The target is a DUF2703 domain-containing protein from a Deltaproteobacteria bacterium.

Target sequence: MRKILVEYLRLEKEGNTCSRCASSEDVVKRVVREFSEENPGVEIELKEIPLDEKRIGESNTLRINGKDIKEILKTGEEIKTLCVSGCDMIGGTMYCNSFVYKGKVVDSLPEEMLREALRLVIDKA

Starting minibinder: NMSFEEVKKKLEEIAEEYKEKFEEVGVEMELEVELIKDEHGEEMHEVNIIFEKNGKRMRFQNKLKDGRRTIKAVIELLKEILEEYQ

All structures and effects on binding here are computed predictions, untested by experiment.

## Step 1: Positions 61 and 80

Do the binder substitutions Gln61 to Ile and Glu80 to Gln qualify as an improvement?

Result: They do; predicted binding goes up, and both carry forward.

On the binder's third strand, Ile61 keeps the backbone hydrogen bonds to target Lys80 and Leu82 and the contact with Thr81. It also reaches target Ile79, a plausible hydrophobic gain. Position 80, on the binder's second helix, makes no lasting contact either way, but the two effects cannot be separated.

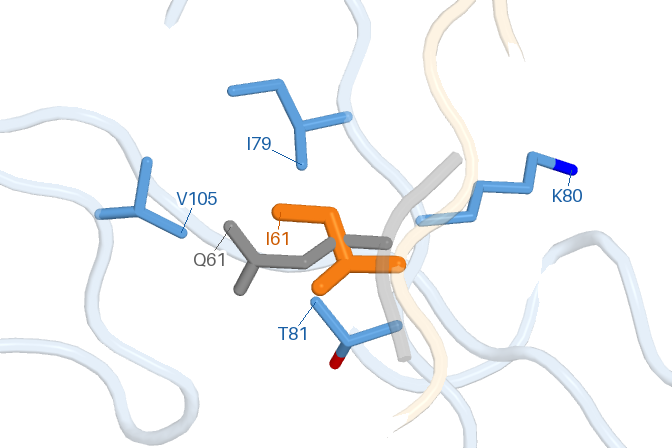
Gln61 to Ile beside target Ile79, Lys80 and Thr81, with the old side chain gray, the new one orange and target residues blue. Throughout, dashed lines are the polar contacts of just the one model drawn; the discussion ignores those that don't recur across predictions.

## Step 2: Positions 58 and 60

Do Met58 to Val and Phe60 to Tyr leave binding better or worse than in the best design so far?

Result: Better, in the model. Both are kept.

These strand positions retain their target partners: Glu78 and Lys80 for Val58, Lys80 and Tyr95 for Tyr60. Valine suits strands and tyrosine adds a hydroxyl, but the contacts don't explain the gain.

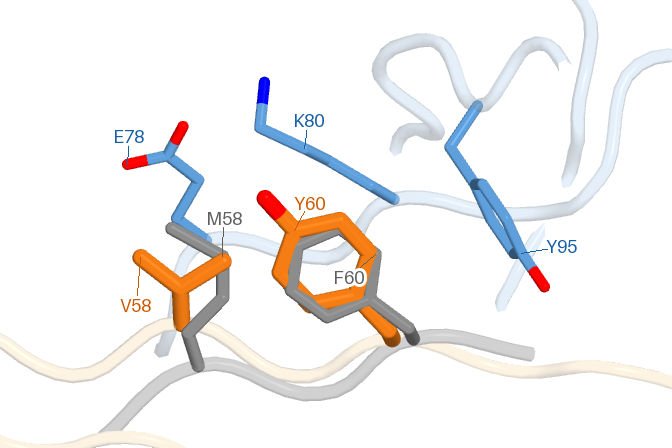
Met58 to Val and Phe60 to Tyr near target Glu78, Lys80 and Tyr95.

## Step 3: Positions 60 and 77

Would Tyr60 to Val and Leu77 to Glu tighten or loosen the grip on the target?

Result: Loosen it greatly, the prediction says.

Tyr60 and the helix residue Leu77 both lay against target Tyr95. With one shrunk and the other charged, the binder cannot be placed reliably. Either change could spoil that packing.

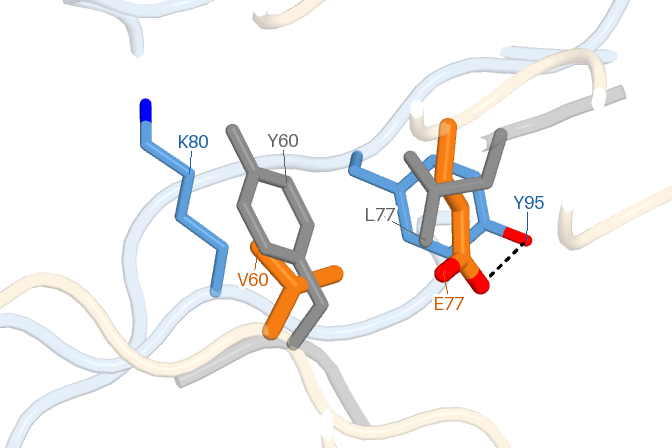
Tyr60 to Val and Leu77 to Glu near target Lys80 and Tyr95.

## Step 4: Positions 57 and 60

What's the verdict on Arg57 to Met with Tyr60 to Val?

Result: Unfavorable, with much weaker predicted binding.

Methionine cannot form Arg57's salt bridge to target Glu77, and again no trustworthy binding arrangement emerges. Val60 is common to both losses, making the missing ring a suspect.

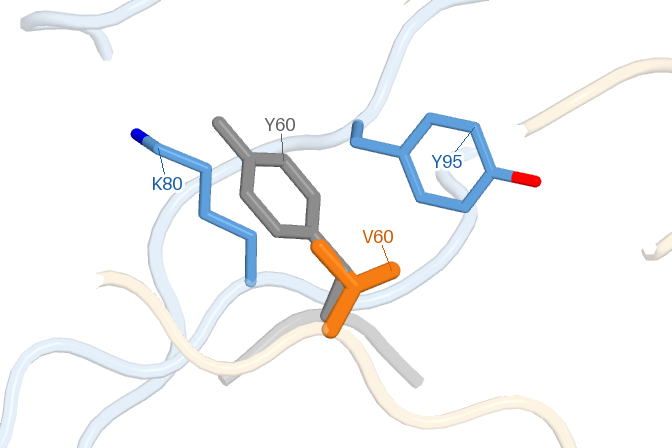
Tyr60 to Val near target Lys80 and Tyr95.

## Step 5: Positions 58 and 77

Do Val58 to Ile and Leu77 to Ala count as a gain?

Result: They don't; predicted binding is flat, so neither is kept.

Ile58 touches target Glu78 but no longer Lys80. Ala77 still meets target Tyr95, suggesting that a small nonpolar side chain is enough there.

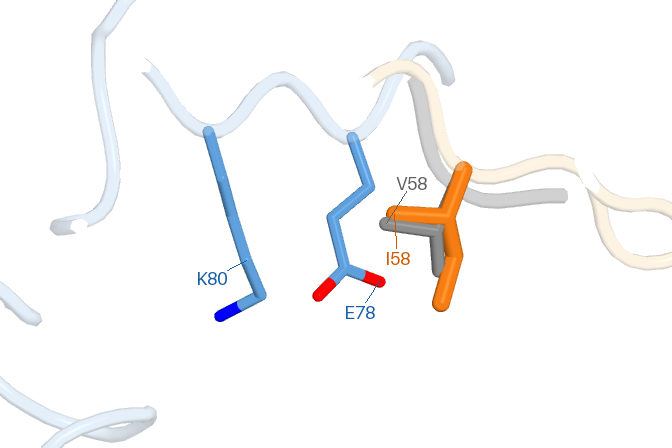
Val58 to Ile near target Glu78 and Lys80.

## Step 6: Positions 60 and 76

Is binding better or worse with Tyr60 to Glu and Glu76 to Lys?

Result: Far worse, as modeled.

These trade the ring against target Lys80 and Tyr95 for an acid, and reverse the charge of a residue that hydrogen-bonded to target Thr93. The binder's position becomes too uncertain to read new contacts.

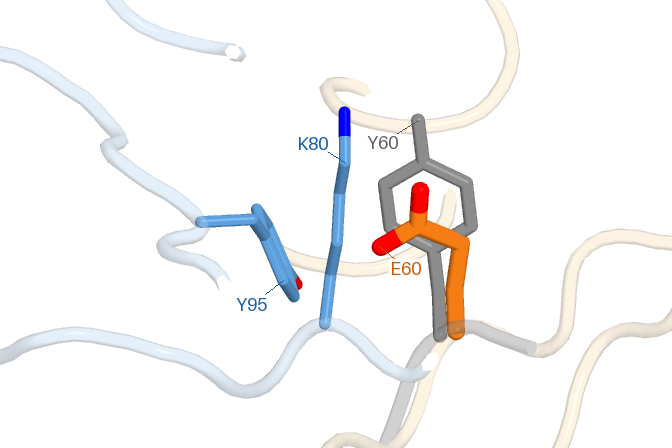
Tyr60 to Glu near target Lys80 and Tyr95.

## Step 7: Position 58

Would Val58 to Ile alone tighten or loosen the grip?

Result: Likely neither; the prediction is about the same, and valine stays.

Ile58 again keeps target Glu78 and lets go of Lys80. Since it is neutral alone, Ala77 was probably near neutral in step 5 too.

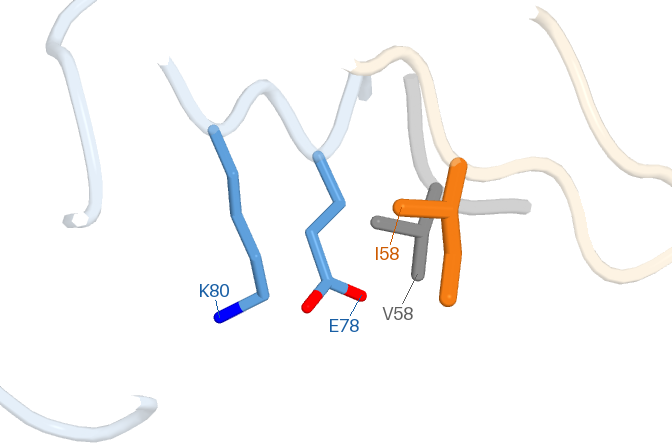
Val58 to Ile beside target Glu78 and Lys80.

## Step 8: Positions 59 and 64

What's the verdict on Arg59 to Leu with Leu64 to Met?

Result: Unfavorable, with weaker binding expected.

On the strand, Leu59 preserves the backbone hydrogen bonds to target Glu78 and Lys80 and the packing against Ile79, but loses the salt bridge to Glu77. Met64 gives up only a glancing contact with target Leu82, so the lost charge is the likelier cause.

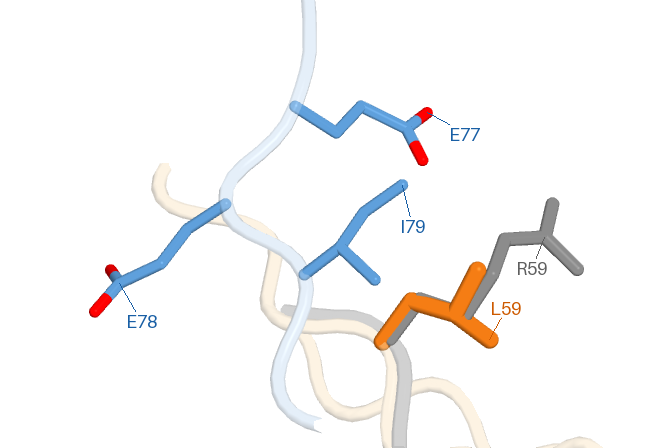
Arg59 to Leu near target Glu77, Glu78 and Ile79.

## Step 9: Positions 59 and 77

Do Arg59 to Trp and Leu77 to Phe make the cut?

Result: They don't; predicted binding drops sharply.

Trp59 holds on to target Ile79 but loses Glu77. Phe77 meets target Tyr95 as leucine did, and binder Asn62 picks up target Leu82. The missing salt bridge may contribute, as may either ring's bulk.

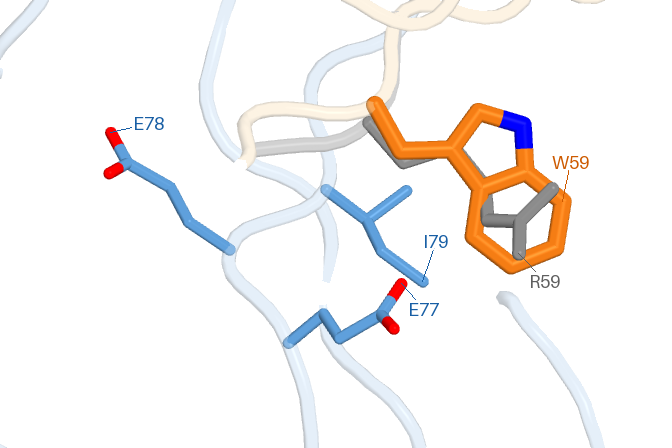
Arg59 to Trp near target Glu77, Glu78 and Ile79.

## Step 10: Positions 59 and 60

With Arg59 to Tyr and Tyr60 to Phe, how does the binder compare with the best design so far?

Result: It is predicted to bind much worse.

Tyr59 lies against target Glu77 and Ile79 but offers no positive charge. Phe60 keeps target Lys80 and Tyr95 while shedding the hydroxyl. Either loss could matter.

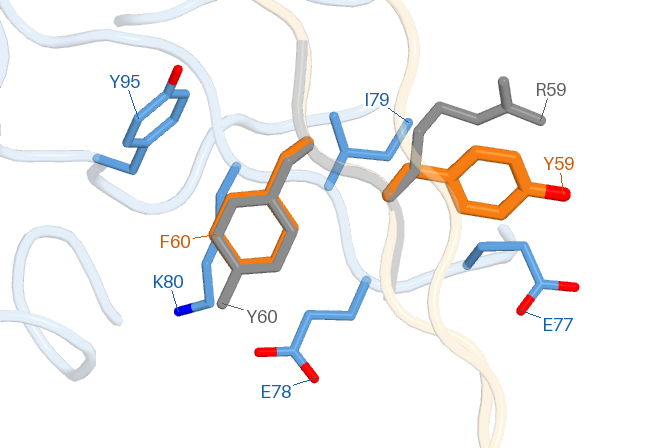
Arg59 to Tyr and Tyr60 to Phe near target Glu77, Ile79, Lys80 and Tyr95.

## Step 11: Position 73

Would Ala73 to His tighten or loosen the grip?

Result: Tighten it greatly, in the model. His73 joins the best design so far.

From the second helix, alanine only grazed target Tyr95. Histidine packs against target Leu82, Cys87 and Thr93, hydrogen-bonds to Thr93, and makes a backbone-mediated hydrogen bond with Tyr95. Its polar ring seems to fill unused space while finding bonding partners.

Nearby, binder Gln80 now bonds to the backbone of target Thr93, while binder Glu76 and Asn62 pack against Thr93 and Tyr95, respectively. Val58 loses target Lys80.

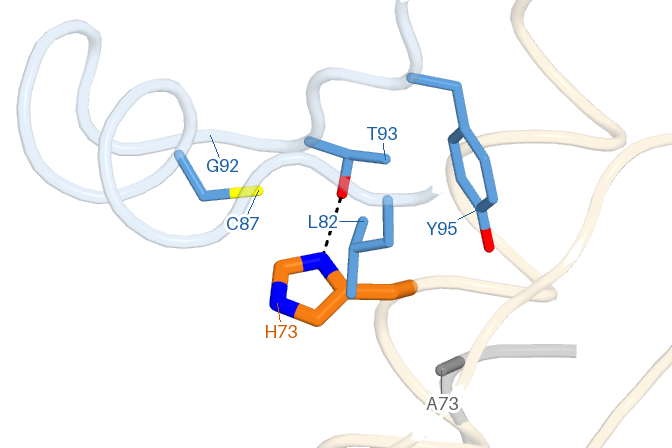
Ala73 to His among target Leu82, Cys87, Thr93 and Tyr95.

## Step 12: Position 60

What's the verdict on Tyr60 to Leu?

Result: Unfavorable, with far weaker computed binding.

Leucine still touches target Lys80 and Tyr95, but His73 loses its bond to Tyr95. New contacts from binder Asn62 and Glu76 don't compensate. Together with the valine and glutamate variants, this suggests the site needs a flat aromatic ring.

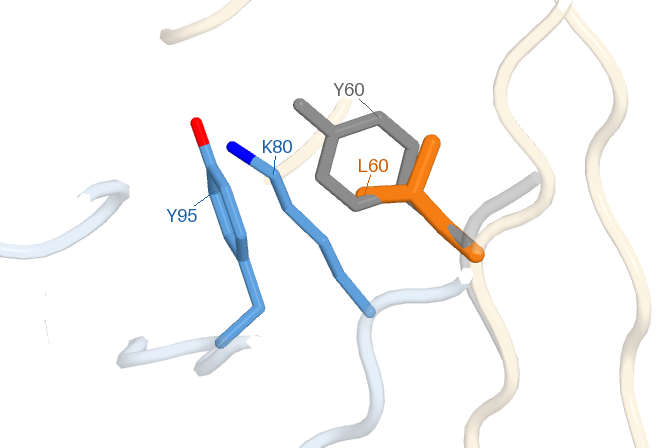
Tyr60 to Leu beside target Lys80 and Tyr95.

## Step 13: Positions 61 and 80

Do Ile61 to Gln and Gln80 to Glu earn a place?

Result: They don't; predicted binding falls steeply.

Undoing step 1 removes the packing against target Ile79 and Thr81 and the bond to Thr93's backbone, while His73 loses its bond to Tyr95. Unlike glutamine, glutamate has no side-chain hydrogen bond donor, which may matter at position 80.

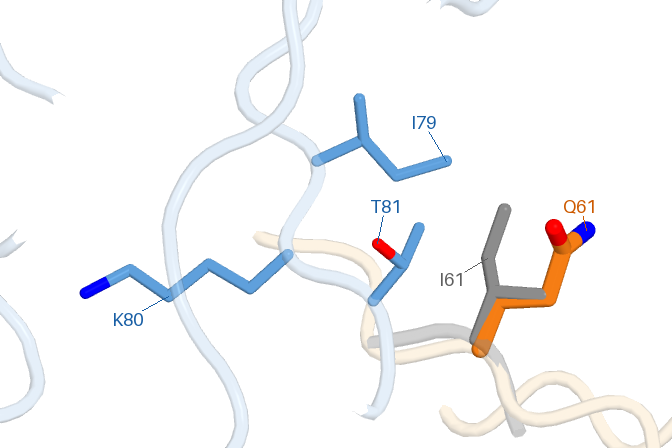
Ile61 to Gln near target Ile79, Lys80 and Thr81.

## Step 14: Positions 56 and 73

Is binding better or worse with Lys56 to Ala and His73 to Asn?

Result: Far worse, in the prediction.

Strand position 56 has no persistent target contact before or after. Asn73 retains the hydrogen bond to target Thr93 but loses histidine's packing and its bond to Tyr95, suggesting that a polar group alone is insufficient.

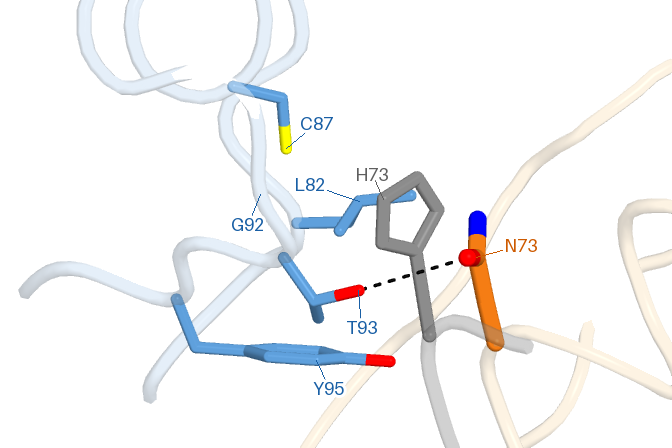
His73 to Asn among target Leu82, Cys87, Thr93 and Tyr95.

## Step 15: Position 56

Would Lys56 to Asn tighten or loosen the grip?

Result: Probably neither; modeled binding holds level, and lysine stays.

Neither side chain engages the target steadily. This tolerance points to position 73 as the likelier cause of the previous loss.

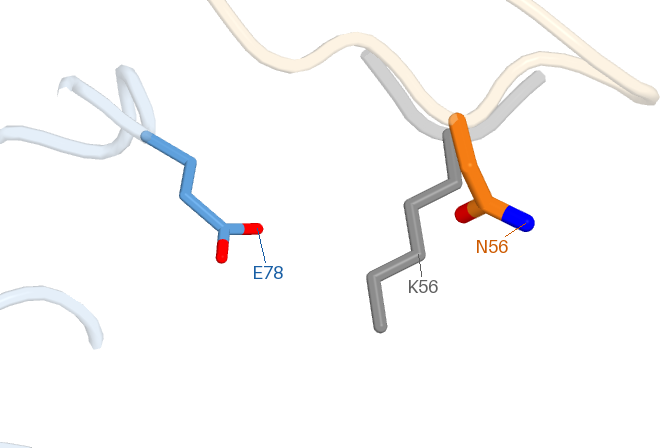
Lys56 to Asn with target Glu78.

## Step 16: Positions 73 and 80

What's the verdict on His73 to Ala with Gln80 to Glu?

Result: Unfavorable, with much weaker binding predicted.

Ala73 merely brushes target Tyr95, and Glu80 loses the bond to Thr93's backbone. The neighboring packing by binder Asn62 and Glu76 also disappears, largely reversing the contacts gained in step 11.

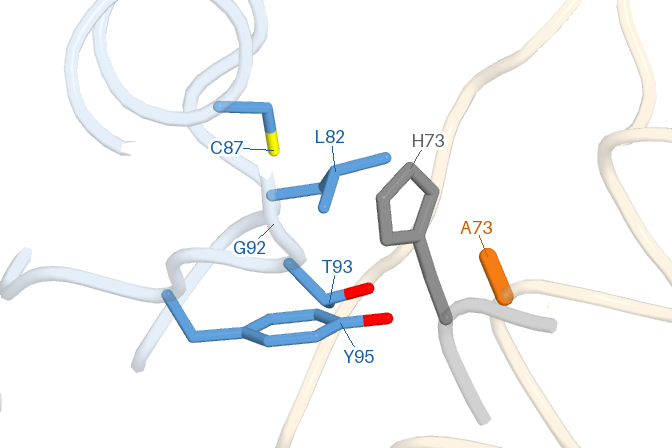
His73 to Ala among target Leu82, Cys87, Thr93 and Tyr95.

## Step 17: Position 59

Does Arg59 to Asn qualify as an improvement?

Result: It doesn't; predicted binding goes down.

The backbone bonds to target Glu78 and Lys80 survive, but the salt bridge to Glu77 goes, as does His73's bond to Tyr95. Every replacement tried here loses that salt bridge, and this lone substitution is the clearest sign that the charge helps.

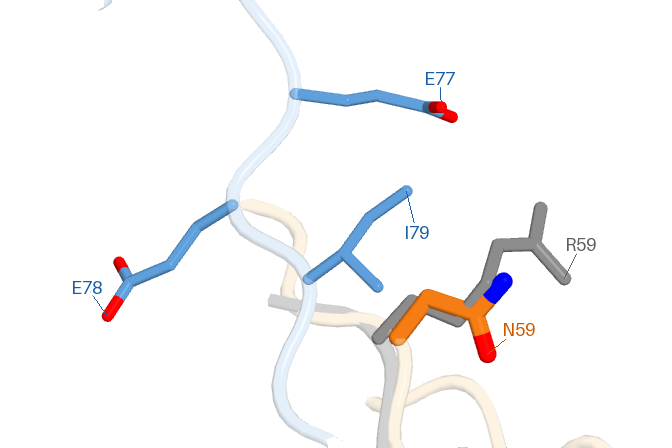
Arg59 to Asn near target Glu77, Glu78 and Ile79.

## The overall best design

The design from step 11 carries Val58, Tyr60, Ile61, His73 and Gln80. It is predicted to bind far better than the starting design, with a confidently modeled interface.

Final sequence: NMSFEEVKKKLEEIAEEYKEKFEEVGVEMELEVELIKDEHGEEMHEVNIIFEKNGKRVRYINKLKDGRRTIKHVIELLKQILEEYQ

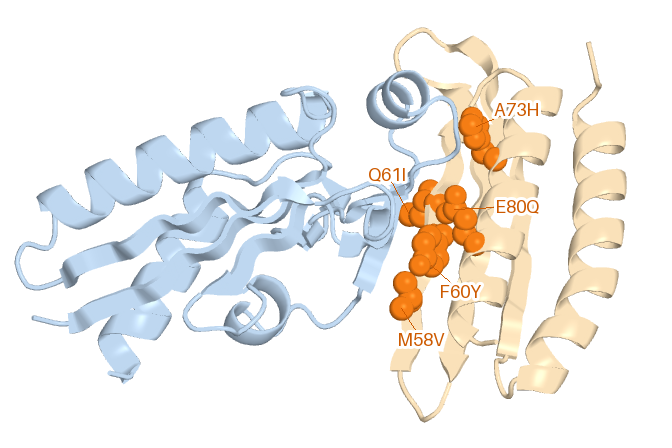
The final complex, with the target pale blue, the binder pale orange and side chains that differ from the start as orange spheres.

## What this target wants

The predictions favor a binder strand paired, backbone to backbone, with target Glu78, Lys80 and Leu82. Along it, they favor arginine at 59 for target Glu77, an aromatic ring at 60 against Lys80 and Tyr95, and probably isoleucine at 61 over Ile79 and Thr81.

On the binder's helix, the clearest gain comes from histidine at 73, which both packs and hydrogen-bonds around target Leu82, Cys87, Thr93 and Tyr95. Glutamine at 80 appears to support it, though it was never changed alone.

There seems to be room for asparagine at binder position 56, isoleucine at 58 and alanine at 77. The models argue against removing the charge at 59, losing the ring at 60, or shrinking the side chain at 73.